# Fitting a minibinder to a DtxR-type protein

The binder covers a mostly helical surface of an HTH dtxR-type domain-containing protein from Collinsella, where leucines, methionines and a phenylalanine lie alongside histidines and charged residues. All structures and binding effects here come from computation, not experiment.

Target sequence: MALRESGEDYLESIYVLSQRQGIVRSIDVAEYLGVTKASVSKAMATLENNGYVEMGKRDVHLTERGLEVARQMWERHCFFVGLLEDAGVSAEVASQEGCHMEHCLSEESFEKLRAMLGRDGASAPIMTD

Starting binder: QSWESFLGYGSPKNLTREQQIQFYQLLVDEFTSEAEETGSPDKAIGRELIAALFEYLKRRVEQ

Here is the predicted structure of the unmutated complex.
């Protein structure tokens, strides 16, 4: 069964939080995503059953499979947020819109697009008449 | 023609101004397609945003 967009958001949040603070608890995920602890508990159970996370007594860890998805989603997020911010979109709005955009590409399409556009995503116009 | 046909150039910097416009227009067309993805509201919104971003990049080249 394909991983849903909300599942991708959960995995991404665990990844981001783990980079910021190391140990990640379900309450941290709830606060980060703005959802209830009950929603997080249900999502974690599903993700664990599908092999994306491992639940410890006080924390949650990404499996290798979960980490692969999370890194991919975060990379796409940063790419689109960067392009939006370069276009003058505020950081808050860019983050919001980037969250919608990251789910809309296959890995193949994203890798090709990133390779063409580079890290800044919006190359300076080539003014060659 | 597809936007992937421009990948052999390696970077937008290696495209002429008109090739850049065409490259971005093809991306706009790709993401404005009402293809099979309309079953998810979040994906429809995301595709529209991507298309708008590439329209902006195209217009910046056109100025």
């Amino acid at each position: 069964m394909a991983l849903r967009e909300s599942g991708e958001d959960y995995l991404e949040s665990i990844y981001v939080l783990s980079q910021r603070q190391g140990i990640v608890r379900s309450i941290d995920v709830a606060e980060y995503l703005g959802v209830t602890k009950a929603s997080v508990s249900k999502a974690m159970a599903t993700l664990e059953n599908n092999g994306y996370v491992e639940m410890g007594k006080r924390d949650v860890h990404l499996t290798e499979r979960g980490l692969e998805v999370a890194r991919q989603m975060w990379e796409r997020h940063c790419f689109f947020v960067g392009l939006l911010e370069d276009a003058g979109v505020s950081a808050e709005v860019a983050s919001q819109e980037g969250c919608h955009m990251e789910h809309c590409l296959s890995e193949e399409s994203f890798e090709k697009l990133r390779a063409m556009l580079g890290r800044d995503g919006a190359s300076a116009p080539i003014m060659t008449d | 023609q597809s936007w992937e046909s421009f990948l052999g150039y390696g970077s937008p910097k290696n495209l002429t101004r008109e090739q850049q416009i065409q490259f971005y227009q093809l991306l706009v067309d790709e993401f404005t397609s009402e293809a099979e993805e309309t079953g998810s509201p979040d994906k429809a919104i995301g595709r529209e945003l991507i298309a708008a971003l590439f329209e902006y990049l195209k217009r910046r080249v056109e100025q």

Each variant modifies the running best, initially this three-helix binder. Residues belong to the binder unless marked as the target's.

## The nonpolar face and its edges

What do Phe54Tyr/Arg60Asn, both in helix 3, do? Predicted affinity falls sharply. Phe54 rests against target Leu113 and Leu117, while Arg60 has no lasting partner. Burying a hydroxyl among leucines may be costly, but the variant has no reliable pose to confirm this.

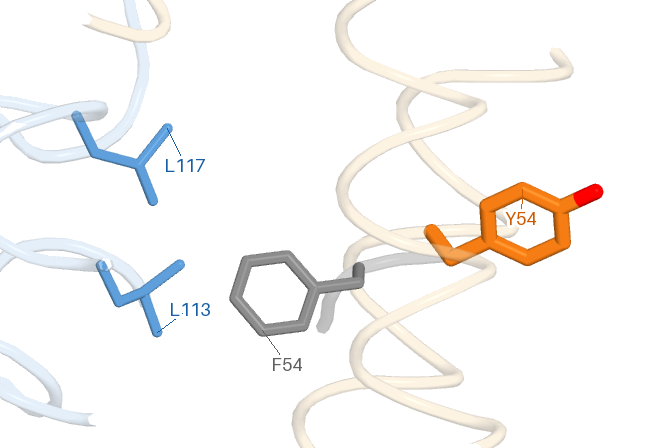
Phe54Tyr overlaid on the earlier pose near target Leu113 and Leu117, with the old side chain gray, the new orange and target residues blue. These views use one predicted model apiece and draw its polar contacts as dashes; only those that persist from model to model count as bonds in the text.

How does the scattered set Trp3Lys/Pro12Ser/Asp42Ile/Ile50Trp fare? It underperforms badly in silico, and its placement is uncertain. Trp3 in helix 1 normally covers target Lys112 and Leu113, and Ile50 in helix 3 meets target Phe80 and Met101. Removing one large ring and crowding in another could both hurt.

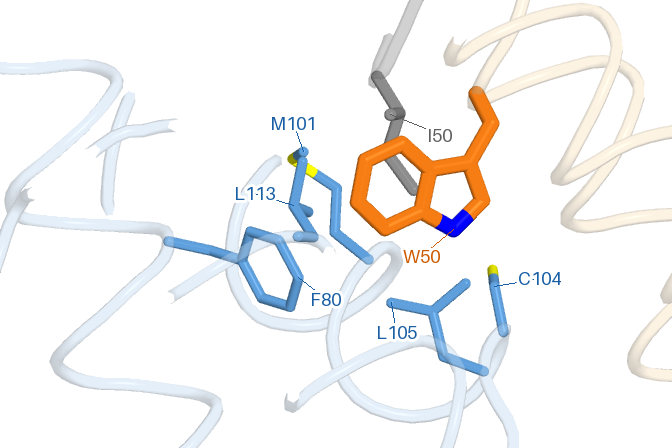
Ile50Trp beside target Phe80, Met101 and Cys104.

What about Glu4Ser/Phe31Ser/Tyr56Phe/Leu57Phe, spanning all three helices? Predicted binding is greatly reduced, with no dependable complex. Serine probably cannot replace the ring of Phe31 against target Leu105, though no single swap can be blamed.

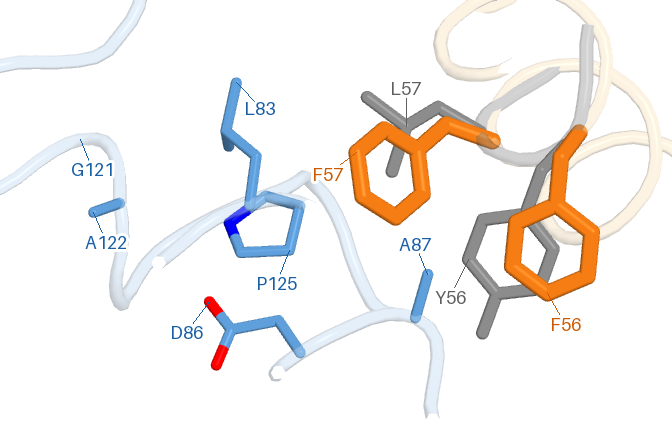
Leu57Phe and Tyr56Phe near target Leu83, Ala87 and Ala122.

Where does Phe6His/Lys43Leu/Gly46Asn/Leu49Phe, mostly in helix 3, lead? It is computed to be strongly unfavorable and leaves the pose unresolved. Gly46 grazes target His100, Met101 and Cys104, so there may be little room for a side chain.

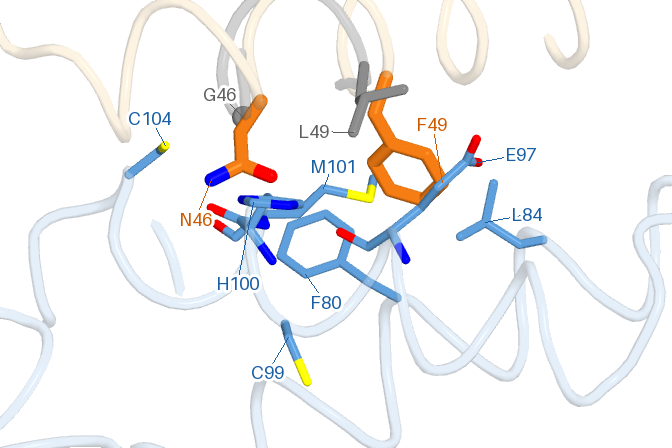
Leu49Phe and Gly46Asn overlaid on the earlier pose near target Glu97, His100 and Met101.

Does Leu15Ile/Arg17Ser/Leu49Glu help? Predicted affinity drops steeply. Leu15, in the first loop, lies against target Met116, and Leu49 against target Glu97 and Met101. Without a trustworthy new structure, the effects of altered loop packing and altered charge cannot be separated.

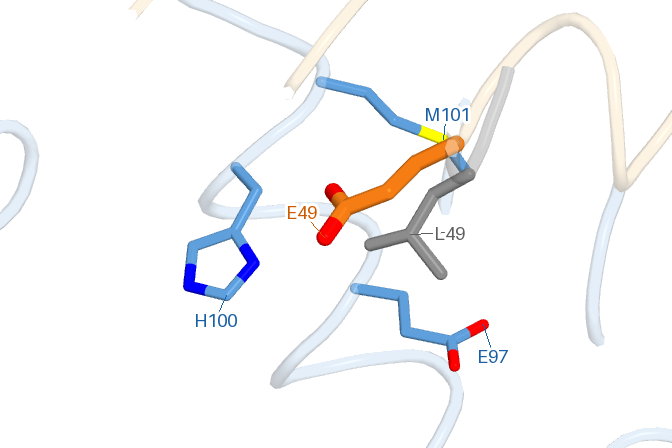
Leu49Glu beside target Glu97, His100 and Met101.

What follows from Phe31His/Leu49Asp/Ile50Phe/Tyr56Phe? The variant greatly underperforms in silico and finds no clear position. Two nonpolar contact residues turn polar, while a rigid ring at position 50 may fit poorly against target Phe80 and Met101.

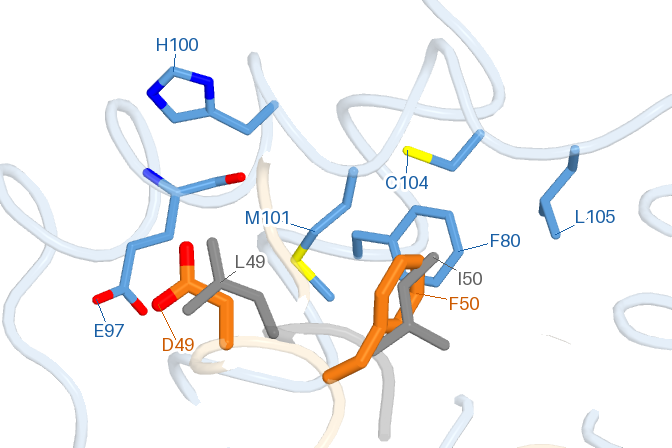
Ile50Phe and Leu49Asp overlaid on the earlier pose near target Phe80, Glu97 and Met101.

## Around the target's Met116

How do Phe23Arg/Leu27Ile/Leu49Val/Arg60Val affect the complex? They are computed to be highly unfavorable, and the binding mode becomes uncertain. In helix 2, Phe23 ordinarily covers target Met116 and Leu117, and Leu27 meets target Leu113. Charged arginine seems ill suited to this greasy patch.

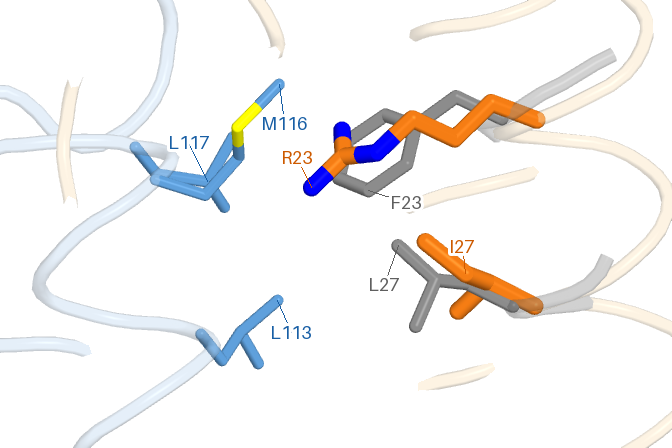
Phe23Arg and Leu27Ile overlaid on the earlier pose near target Leu113, Met116 and Leu117.

And Phe6His/Phe23Lys/Ile50Thr, with one swap in each helix? Predicted binding is much reduced. No credible pose emerges, but plausible costs are a charge beside target Met116 and a smaller, polar threonine facing target Phe80.

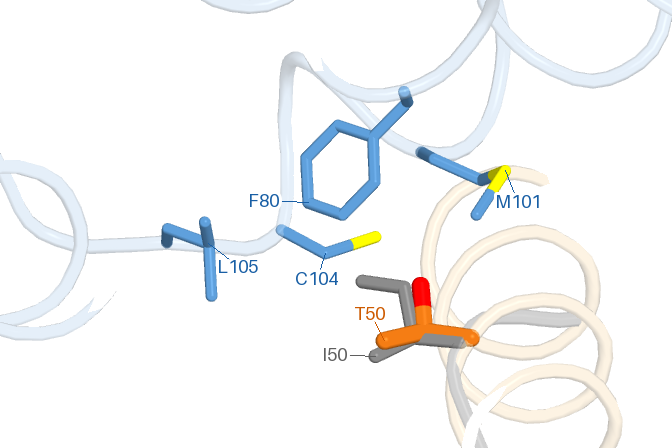
Ile50Thr overlaid on the earlier pose near target Phe80 and Met101.

What happens with Phe23Lys/Asp42Arg? Predicted affinity falls far, without a settled pose. Asp42, early in helix 3, sits near the similarly negative target Glu5, so arginine could relieve repulsion. Any such benefit may be outweighed by losing the Phe23 ring.

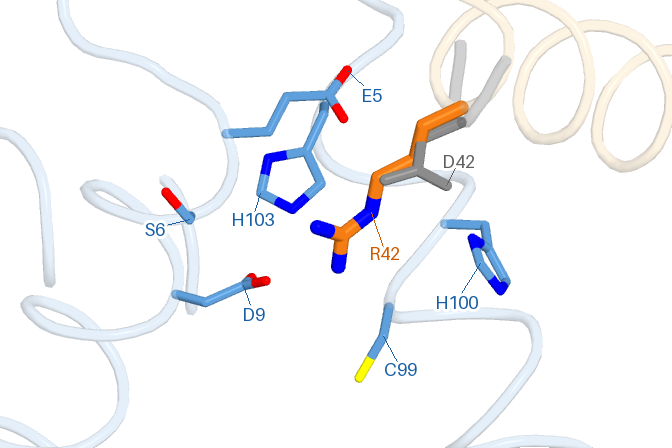
Asp42Arg overlaid on the earlier pose near target Glu5, Asp9 and His103.

What comes of Pro12Val/Tyr56His, in the first loop and helix 3? Predicted affinity rises greatly, and this variant becomes the running best. Where Pro12 leans on target Met116, Val12 forms a hydrogen bond with that residue, backbone to backbone, and contacts target Leu117. Valine has the backbone NH that proline lacks, which may enable the pairing. His56 keeps tyrosine's contact with target Ala87, so the loop is the likelier cause, although neither swap is tested alone.

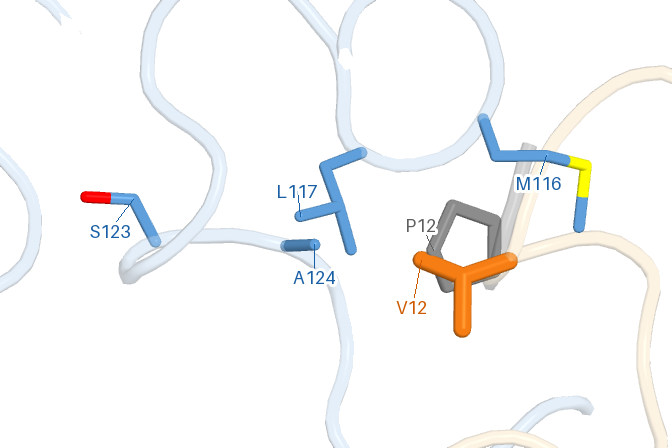
Pro12Val beside target Met116 and Leu117.

How does Leu7Met/Leu15His/Phe31Val/His56Phe compare? It underperforms by a wide margin in silico. The binder shifts: position 7 in helix 1 lets go of target Lys112 and Met116, Val31 only skims target Leu105, and position 56 leaves target Ala87. Trp3, Leu49 and Phe54 also lose contacts. New ones, including a hydrogen bond from Glu30 to target Ser109, apparently cannot compensate.

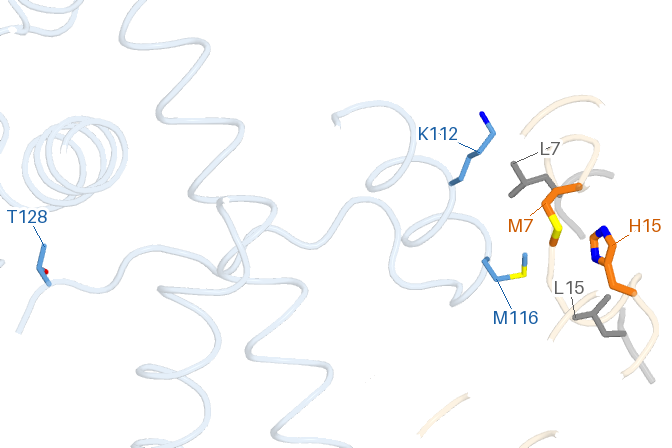
Leu7Met and Leu15His near target Lys112 and Met116.

## Along helix 3 and the first loop

Do Gly10Lys/Thr16Ser/Asp42Glu make a difference? Predicted binding is essentially unchanged, and the swaps are not kept. In the loop, position 10 still brushes target Ala115 and Met116, and position 16 remains free of steady contact. Glu42 loses aspartate's packing against target Glu5 but preserves the like charge.

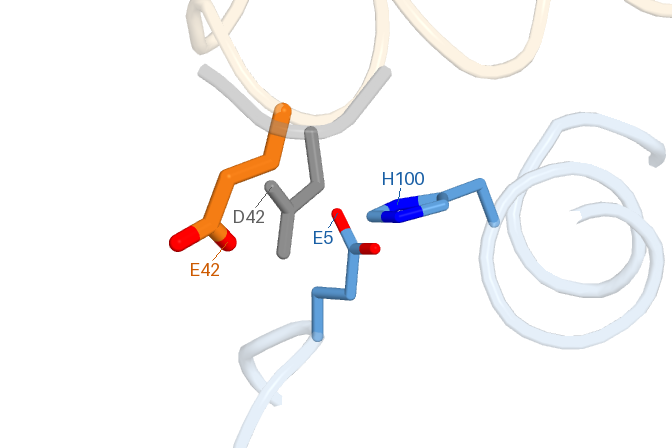
Asp42Glu near target Glu5 and His100.

What do the helix 3 swaps Leu49Glu/Ile50Leu/Leu57Phe bring? Predicted binding is improved, and all three carry forward. Glu49 gains a hydrogen bond to target His100, despite lying near the negative target Glu97. Leu50 retains target Phe80 and Met101 and adds Cys104. Phe57 reaches target Leu83 and Ala87, whereas Leu57 has no steady contact in the preceding design. Fuller nonpolar coverage may explain the gain. Leu49Glu and Leu57Phe each appear in an earlier rejected variant, so a group's result is no verdict on every member.

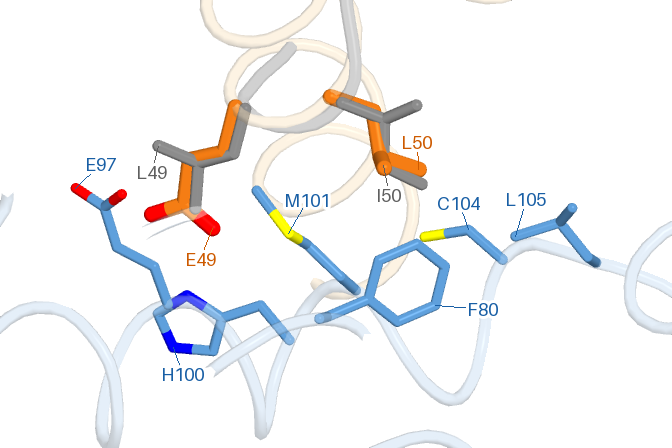
Leu49Glu and Ile50Leu among target Phe80, Glu97, His100, Met101 and Cys104.

What is the effect of Phe6His/Ile45Leu/Phe57Ala? The set is computed to be very unfavorable, with no convincing docked arrangement. Alanine is probably too short to reach target Leu83 and Ala87. Since an earlier running best manages without those contacts from position 57, disturbing Ile45 against target His100, or Phe6 near target Met116, may also matter.

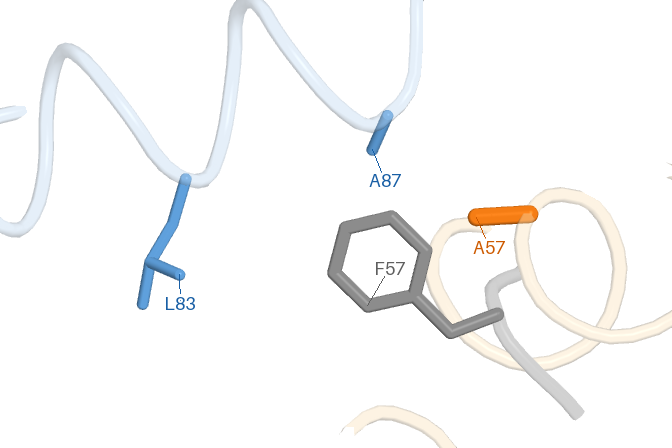
Phe57Ala near target Leu83 and Ala87.

How about Ser11Trp/Val12Ile/Asp42Tyr/Leu53Trp? Predicted affinity plunges, and the pose is in doubt. Every swap adds bulk. Leu53 nestles among target Leu83, Leu84 and Met101, where tryptophan may not fit.

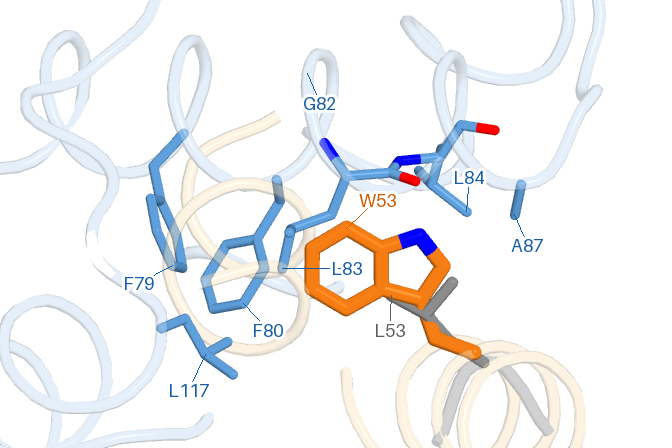
Leu53Trp overlaid on the earlier pose near target Phe80, Leu83 and Leu84.

Do two tyrosines, Leu50Tyr/Leu53Tyr, suit the middle of helix 3? Predicted binding is severely reduced, leaving no reliable structure. The leucines share target Met101 in a nonpolar patch, so larger rings with hydroxyl tips could bring both crowding and buried polarity.

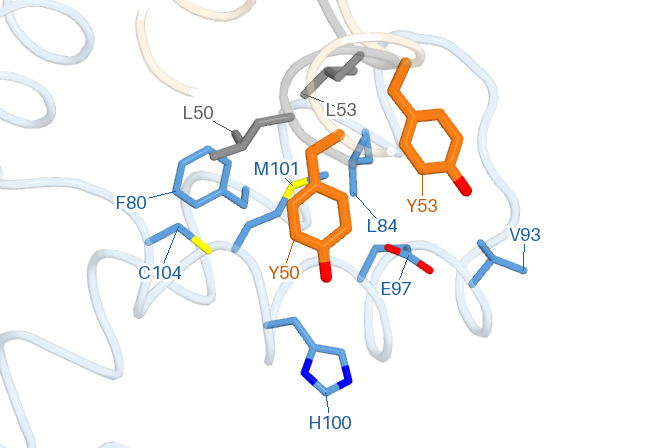
Leu50Tyr and Leu53Tyr near target Phe80, Leu84 and Met101.

How do Lys43Leu/Arg47Asn/Glu48Arg/Arg60Thr fare along the same helix? The variant outperforms the running best in silico and replaces it. Lys43 only brushes target Glu5, His103 and Cys104, whereas Leu43 packs against them, perhaps because its branched, uncharged side chain fits more snugly. Asn47 keeps arginine's contact with target Cys104, and position 48 still has no steady partner. Thr60 gives up a hydrogen bond to the backbone of target Asp86, and Phe23 and His56 lose some packing. Leu43 is a plausible source of the gain, but is not isolated.

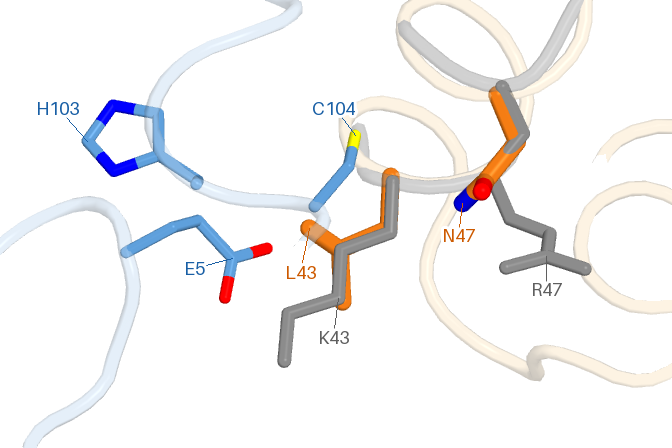
Lys43Leu and Arg47Asn beside target Glu5, His103 and Cys104.

## The whole interface

The best design overall carries Pro12Val/Lys43Leu/Arg47Asn/Glu48Arg/Leu49Glu/Ile50Leu/Tyr56His/Leu57Phe/Arg60Thr. Its predicted binding is far better than that of the start, and its interface is modelled with confidence.

Final binder: QSWESFLGYGSVKNLTREQQIQFYQLLVDEFTSEAEETGSPDLAIGNRELAALFEHFKRTVEQ

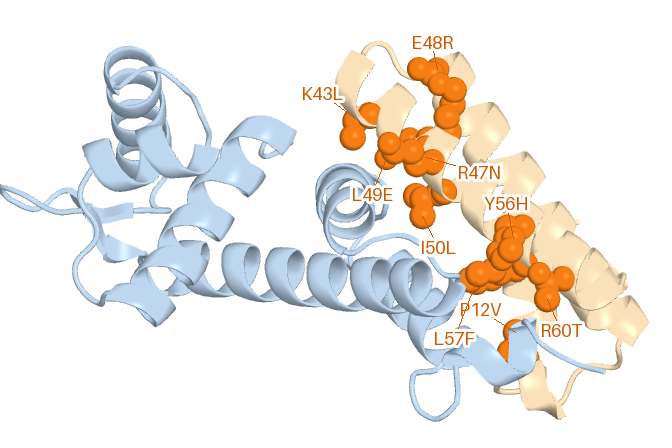
The final complex, with the target pale blue, the binder pale orange and side chains that differ from the start as orange spheres.

The predictions favor a broad nonpolar face. Trp3, Leu7, Phe23, Leu27 and Phe54 cover the target's Lys112, Leu113, Met116 and Leu117, while Phe31 covers target Leu105. Leucines at 50 and 53, with phenylalanine at 57, suit the patch around target Phe80, Leu83 and Met101.

At the edges, they favor valine at 12 with its backbone bonded to target Met116, leucine at 43 against target His103 and Cys104, and Ile45 and a hydrogen-bonding glutamate at 49 beside target His100. Although every result comes from combined swaps, the predictions argue against positive charge at 23, small or polar residues at 31, aromatic bulk at 50 or 53, and a hydroxyl on the ring at 54.